# Nanobody substitutions against a plasmid stabilization protein

The surface this nanobody covers is mostly helical, a stretch of leucines, alanines and other nonpolar side chains with charged residues among them. It belongs to a plasmid stabilization protein from Hyphomicrobiales, and the sequence shown may be just one domain of that protein.

Target: MRVELAAKAESDLRDIALFIAADNPARAMSFYEELETACLELARFPERFQVIHSSDGAEIRRRVYGKYVILYRFFKIRIVVLRVVRGSINLDALFDGSDSEI

Starting nanobody: QVQLQESGGGLVQAGGSLRLSCTYSGQTFIINLMGWFRQAPGKERETVATIRFGGGRTQYADAVKGRFTISRDNAKDTVYLEMNSLKPEDTAVYYCASISTGGGFKFSVNWGQGTQVTVSS

Co-folded model of the target and the binder:
């Protein structure tokens, strides 16, 4: 089973790391590795995390990691990480303008 | 891996100026940010200045604002730190660092070897 990053998820991870790296490059590296591990671990039990949105048969699930949430979709043998965002962000707003393209 | 080579350190009197250079090469990933960091004896390493490669946004530590300027020369693959009005408390080893990303989860932090800056009274 393969874990893939959507373009927005790649940008999310980069932005998180760069924000930290401006003050602490070593911590940015270690935290990026933590997030990478949390994303890759989704392949072990892809259905264990809560479904938070369902549209057109597509289920979006949420994994909480510290102050962040990993939003992903599981379909057949693929996991696509859609976003990695602050847990305080309004998740409903993410889905309003772009149903399957968050 | 990104290779970083620093130069321009040395001994200077208070009130003087130095320009540090950091030449980067061998990048297999996209460099997103570079910066200068310094460590004085007995102290933790601290940020001096950073520059984003996309858009060129700069940030400075409060202690150096108005005295130091970070800049980038794309043609020479070099990032500079112009240090003016130097004070004895600026004495430290100055390190260049790069933060790079590639496709997927590719992310790296690379450090230069450091260059000594000594500011005498």

Every structure and outcome here is computed, and none comes from a laboratory measurement. Numbering runs sequentially along each chain rather than following an antibody scheme, and substitutions always refer to the binder.

At the start, CDR3 spans much of the site: binder F105 lies against target L5, L13, E36, C39 and L40, and binder F107 against target A17, A28, M29 and Y32. CDR1 and CDR2 meet target R14, L18 and A22, while framework residues F37 and W111 touch target P25. Each candidate is built on, and compared with, the best design so far, called the working design.

## Candidate 1: G103H and G104K

With G103H and G104K, predicted affinity is sharply down. In the starting CDR3, G103 grazes target E10 and G104 makes a backbone hydrogen bond to it. The candidate has no reliable pose. Replacing adjacent glycines may restrict the loop's shape, but neither substitution can be singled out. Both are dropped.

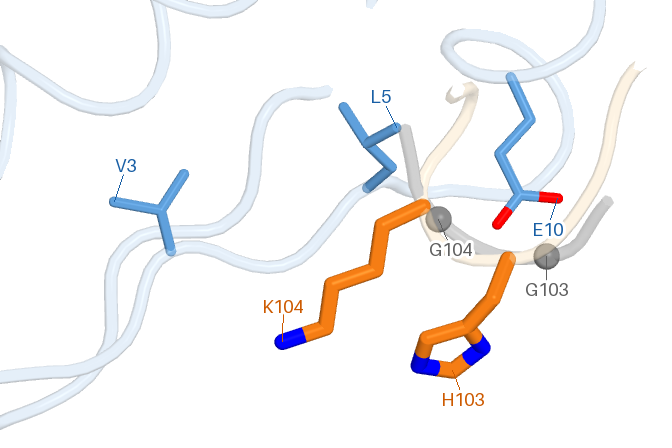
G103H and G104K laid onto the earlier pose near target V3, L5 and E10, with old side chains gray, new ones orange and target residues blue. Only one of the repeated predictions is pictured each time, with dashes for its possible hydrogen bonds; a bond that most other predictions lack is treated as absent in the text.

## Candidate 2: R52F and F107I

R52F with F107I, against the working design: stronger predicted binding. In CDR2, R52 rests on target L18, whereas F52 only brushes L18 and A22. In CDR3, the smaller I107 keeps target A28, M29 and Y32 but gives up A17. Elsewhere, binder L33 gains target A22 and binder F105 gains target L35.

Removing a charge beside a nonpolar patch may help, as may a slight reseating of the binder, though the effects are not separated here. Both substitutions enter the working design.

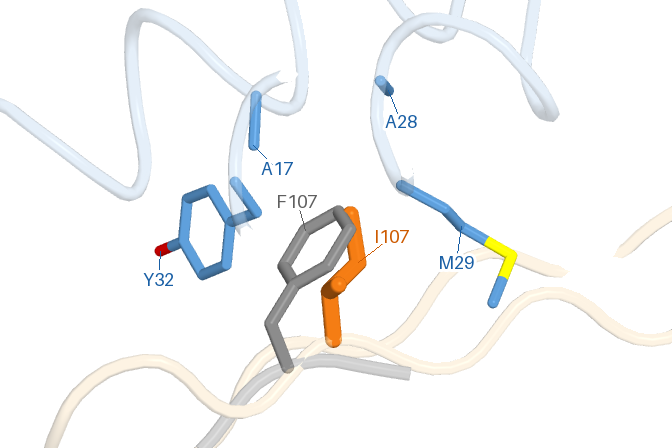
F107I with target A17, A28, M29 and Y32.

## Candidate 3: T50W and I99Y

In the T50W and I99Y variant, modelled binding is far weaker than in the working design. Binder T50 in CDR2 sits against target A22, and binder I99 in CDR3 against target A21. With the aromatics, no dependable placement emerges. Alanines let a partner approach the helix closely, so either large ring may lack room. Neither is kept.

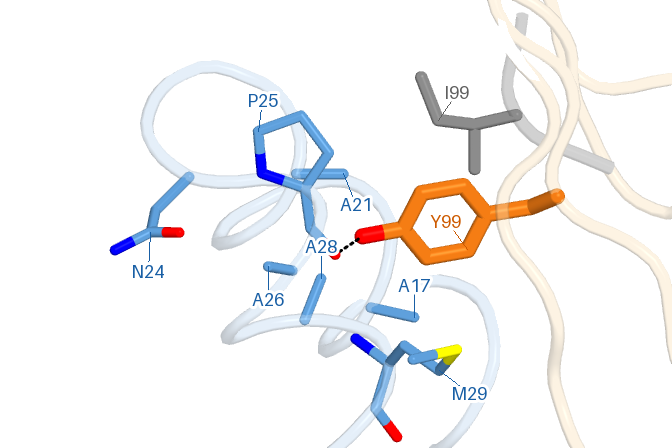
I99Y with target A17, A21, P25, A28 and M29.

## Candidate 4: G104Y

The computed verdict on G104Y is strongly destabilizing for binding. Binder G104 hydrogen-bonds to target E10 through its backbone, and with tyrosine there the complex is too uncertain to read. The loop, in its present setting, may not accommodate the ring. The glycine stays.

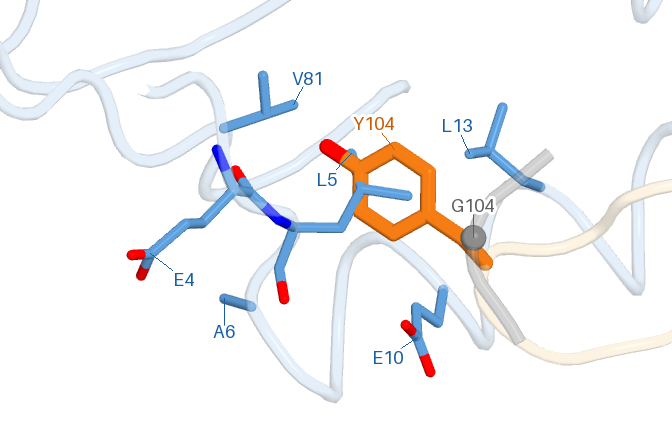
G104Y laid onto the earlier pose near target E4, L5, A6, E10 and L13.

## Candidate 5: I99L and G104F

For I99L with G104F, predicted affinity falls steeply. The candidate alters both the I99 contact with target A21 and the residue bonded to target E10, and it yields no trustworthy pose. Phenylalanine may meet the same difficulty as tyrosine in candidate 4, but leucine's different branching could also matter. Both are discarded.

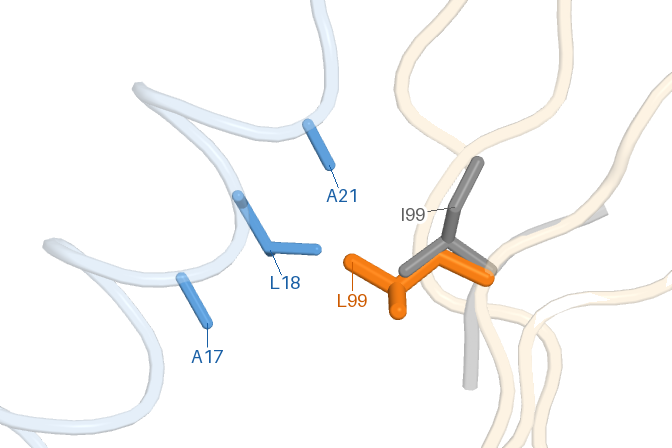
I99L laid onto the earlier pose near target A17, L18 and A21.

## Candidate 6: F52L and F105D

F52L with F105D, next to the working design: much weaker in the prediction. Binder F52 has only glancing contact with target L18 and A22, while F105 nestles among target L5, L13, L35, E36 and C39. The candidate cannot be placed with confidence. Aspartate would bring a negative charge into a largely nonpolar pocket beside a glutamate, a plausible cause, although F52L is not tested alone. Neither goes forward.

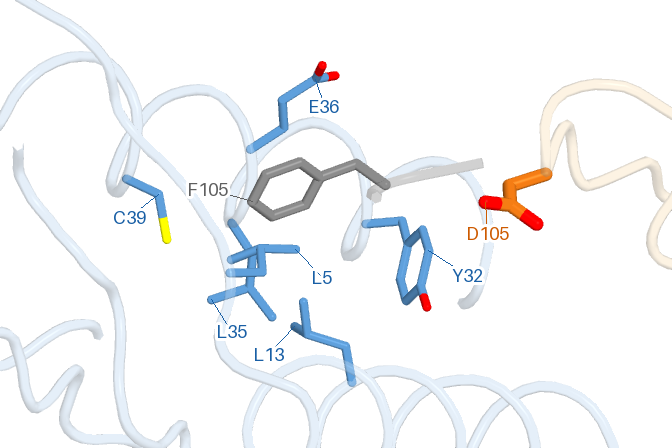
F105D laid onto the earlier pose near target L5, L13, Y32, L35, E36 and C39.

## Candidate 7: F52R

In the F52R variant, binding is expected to be far weaker than in the working design. The light contacts of F52 with target L18 and A22 give way to an unresolved pose. This candidate is simply the starting sequence plus F107I, so that substitution alone does not reproduce the gain of candidate 2. Arginine seems to suit position 52 poorly alongside I107, for reasons the contacts do not show. F52 stays.

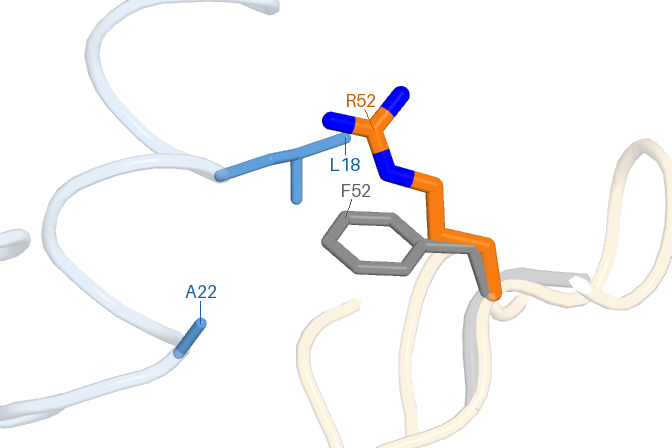
F52R laid onto the earlier pose near target L18 and A22.

## Candidate 8: F52V and F105V

The modelled verdict on F52V with F105V is heavily destabilizing for binding. No credible pose replaces the contacts of F52 near target L18 and of F105 around target L13. Valine keeps position 105 nonpolar but is probably too short to span the pocket from target L5 to C39. The change at 52 may also contribute, and both are rejected.

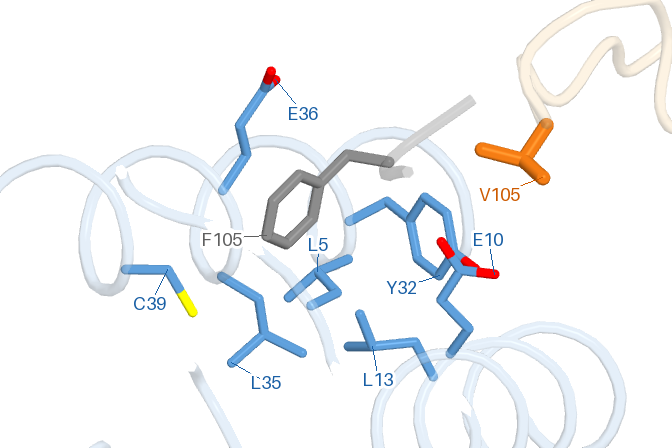
F105V laid onto the earlier pose near target L5, L13, L35, E36 and C39.

## Candidate 9: T101V

With T101V, predicted affinity is up. In CDR3, T101 touches target R14, while V101 also reaches target A17, L18 and Y32. Valine has nearly the shape of threonine, with a methyl in place of the hydroxyl, and likely suits these nonpolar neighbors better. The gain comes even though binder T47 loses its hydrogen bond to the backbone of target A22. V101 joins the working design.

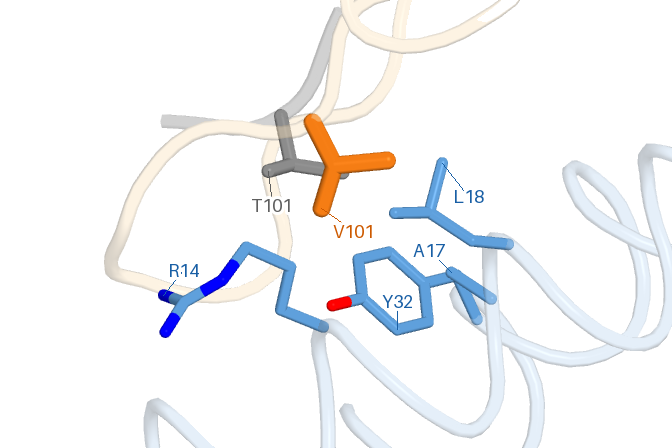
T101V with target R14, A17, L18 and Y32.

## Candidate 10: G104A and F105V

G104A with F105V, against the working design: far weaker predicted binding. Binder G104 bonds to target E10 and F105 fills the neighboring pocket, but the candidate has no convincing pose. F105V is shared with candidate 8, which points toward the lost ring, though alanine at 104 is not cleared. Neither is retained.

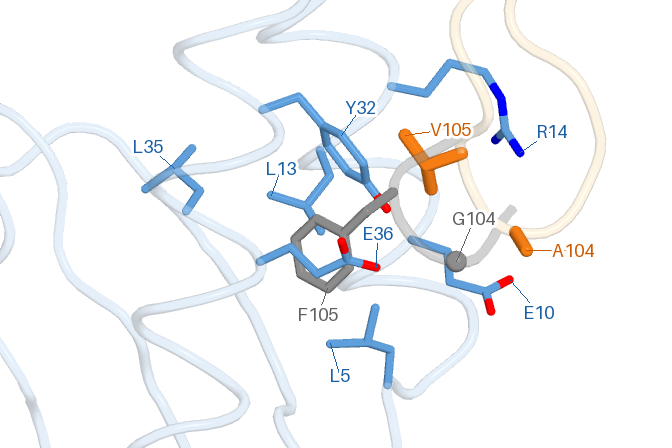
G104A and F105V with target L5, E10, L13, Y32, L35 and E36.

## Candidate 11: N32D and G104Y

In the N32D and G104Y variant, computed binding is stronger than in the working design. In CDR1, D32 keeps the asparagine's contact with target L18 and adds a salt bridge to target R14. Binder Y104 preserves the backbone hydrogen bond to target E10, rests on target L5 and hydrogen-bonds to the backbone of target V3, extending the interface along a strand.

The same tyrosine fares very poorly in candidate 4, which lacks both V101 and D32. Either or both may hold the binder in a position that lets the ring fit. The pair is carried forward, with the credit shared.

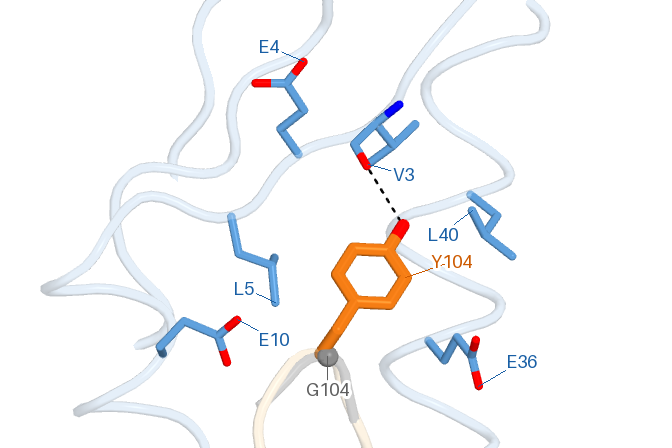
G104Y with target V3, E4, L5 and E10.

## Candidate 12: F52N

The predicted verdict on F52N is roughly neutral for binding. Binder F52 by now leans on target A22, whereas N52 merely skims target L18, and binder T47 regains its hydrogen bond to the A22 backbone. That bond may offset the lost packing, and a ring is evidently dispensable here in this setting. With no clear gain, F52 stays.

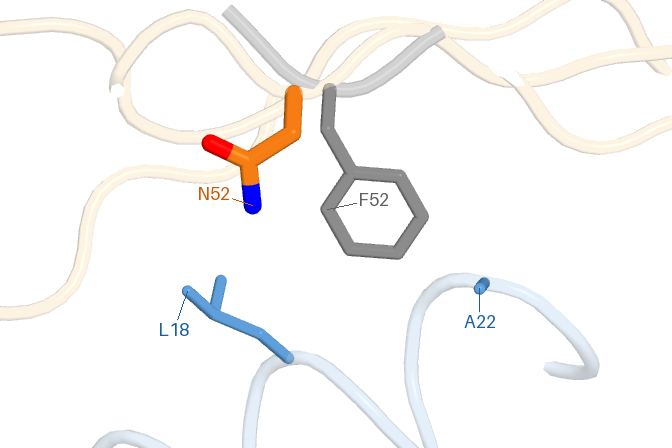
F52N with target L18 and A22.

## Candidate 13: V109Y

For V109Y, predicted affinity drops sharply. Binder V109, late in CDR3, fits against target P25 and M29, and the tyrosine version has no reliable placement. With binder F37 and W111 also gathered at P25, there may be little space for another ring. V109 is kept.

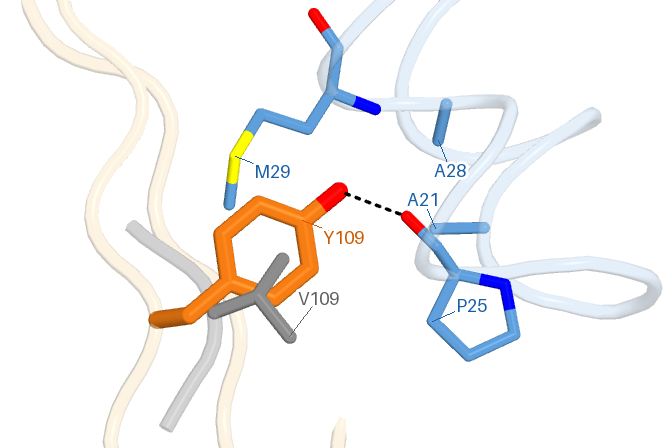
V109Y with target A21, P25, A28 and M29.

## Candidate 14: I99Y

I99Y, compared with the working design: much weaker modelled binding. Binder I99 now contacts target A21 and P25, and tyrosine leaves the pose undetermined. Tested alone, it supports the crowding suspected in candidate 3, while saying nothing about T50W. Isoleucine remains.

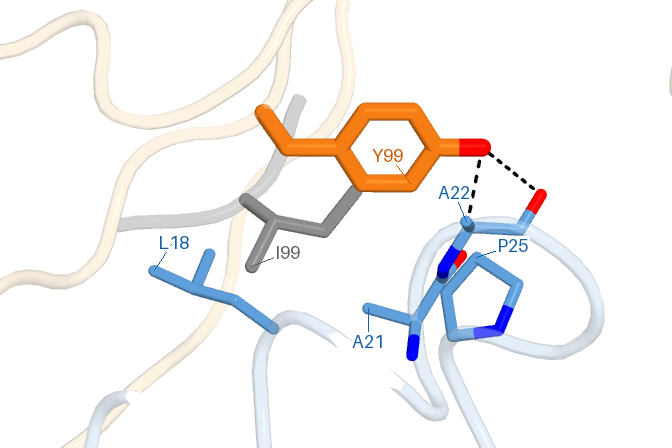
I99Y with target L18, A21, A22 and P25.

## Candidate 15: K106Y and V109I

In the K106Y and V109I variant, binding is predicted to be weaker than in the working design. CDR3 position 106 only grazes target Y32 with either side chain, and I109 meets target P25 and M29 just as valine does. Elsewhere, binder T50 gains a hydrogen bond to the target A22 backbone and F52 gains target L18, but binder Y104 loses its backbone bond to target E10. A small shift of the loop may be the cost, and it cannot be assigned to either substitution. Both are dropped.

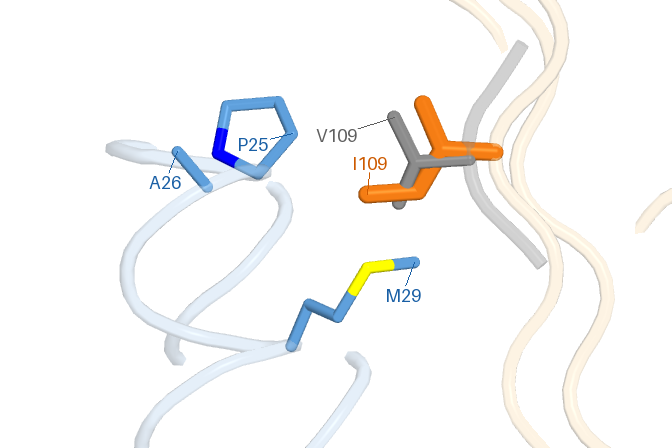
V109I with target P25, A26 and M29.

## Candidate 16: D32E

The computed verdict on D32E is strongly destabilizing for binding. Like aspartate, E32 forms a salt bridge with target R14 and touches target L18, while binder V101 loses target A17. The longer side chain may nudge CDR3 off its seat, but so small a change in contacts does not explain so large a fall. D32 stays.

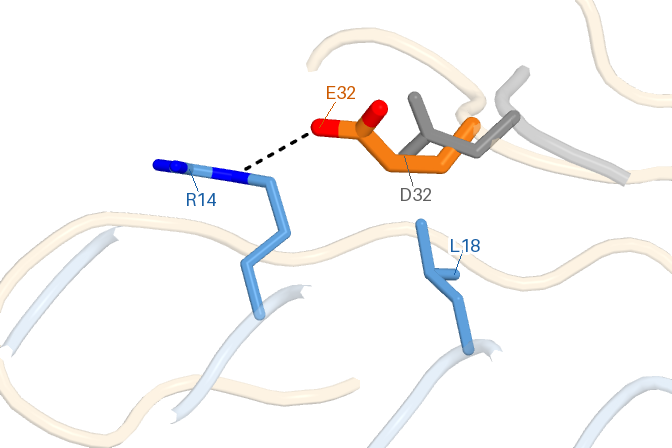
D32E with target R14 and L18.

## Candidate 17: V101K

With V101K, predicted affinity is far down. Binder V101 sits among target R14, A17, L18 and Y32, and the lysine variant has no dependable pose. A long, positive side chain probably fits badly in this compact, mostly nonpolar spot beside an arginine. V101 is retained.

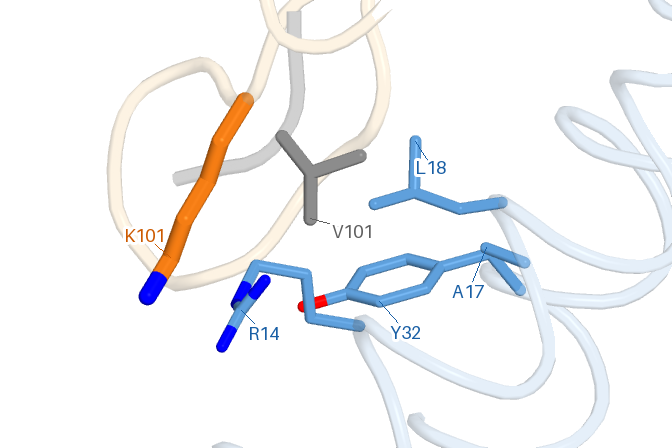
V101K with target R14, A17, L18 and Y32.

## The final design and what the target favors

The best design overall is candidate 11, which carries N32D, R52F, T101V, G104Y and F107I. It is predicted to bind far better than the starting nanobody, with a confidently modelled interface.

Final nanobody: QVQLQESGGGLVQAGGSLRLSCTYSGQTFIIDLMGWFRQAPGKERETVATIFFGGGRTQYADAVKGRFTISRDNAKDTVYLEMNSLKPEDTAVYYCASISVGGYFKISVNWGQGTQVTVSS

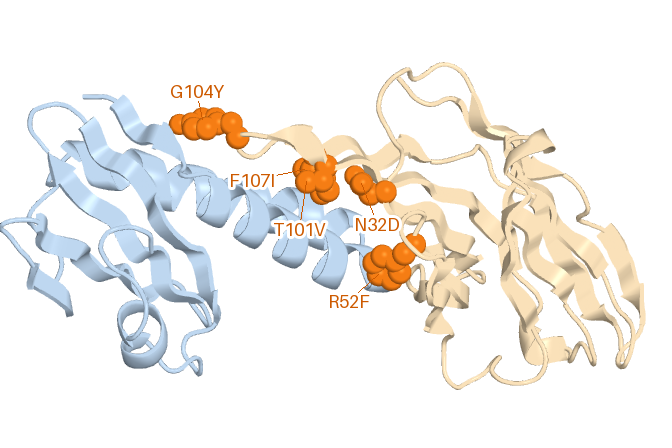
The whole final complex, with the target pale blue, the binder pale orange and side chains that differ from the start as orange spheres.

The predictions favor a CDR3 that lays well-sized nonpolar side chains along the target helices. Binder F105 fills the pocket of target L5, L13, L35, E36 and C39, and appears to need its ring, although it is only ever replaced alongside another residue. Compact, branched residues cover the rest: I99 at target A21 and P25, V101 at A17, L18 and Y32, I107 at A28, M29 and Y32, and V109 at P25 and M29. Binder L33, F37, T50 and W111 complete the cover from target L18 to P25.

Polar contacts border this core. The predictions favor aspartate over glutamate at binder 32, facing target R14, and a backbone hydrogen bond from binder 104 to target E10. Tyrosine at 104 adds target V3 and L5, but is favored only in the design that also has D32 and V101. In that design, binder 52 accepts phenylalanine or asparagine about equally.

The predictions disfavor tyrosine at 99 or 109, lysine at 101, arginine at 52 alongside I107, and the combinations that shrink or charge position 105. Because the same substitution can fare differently as its neighbors change, each preference is best read in the design where it appears.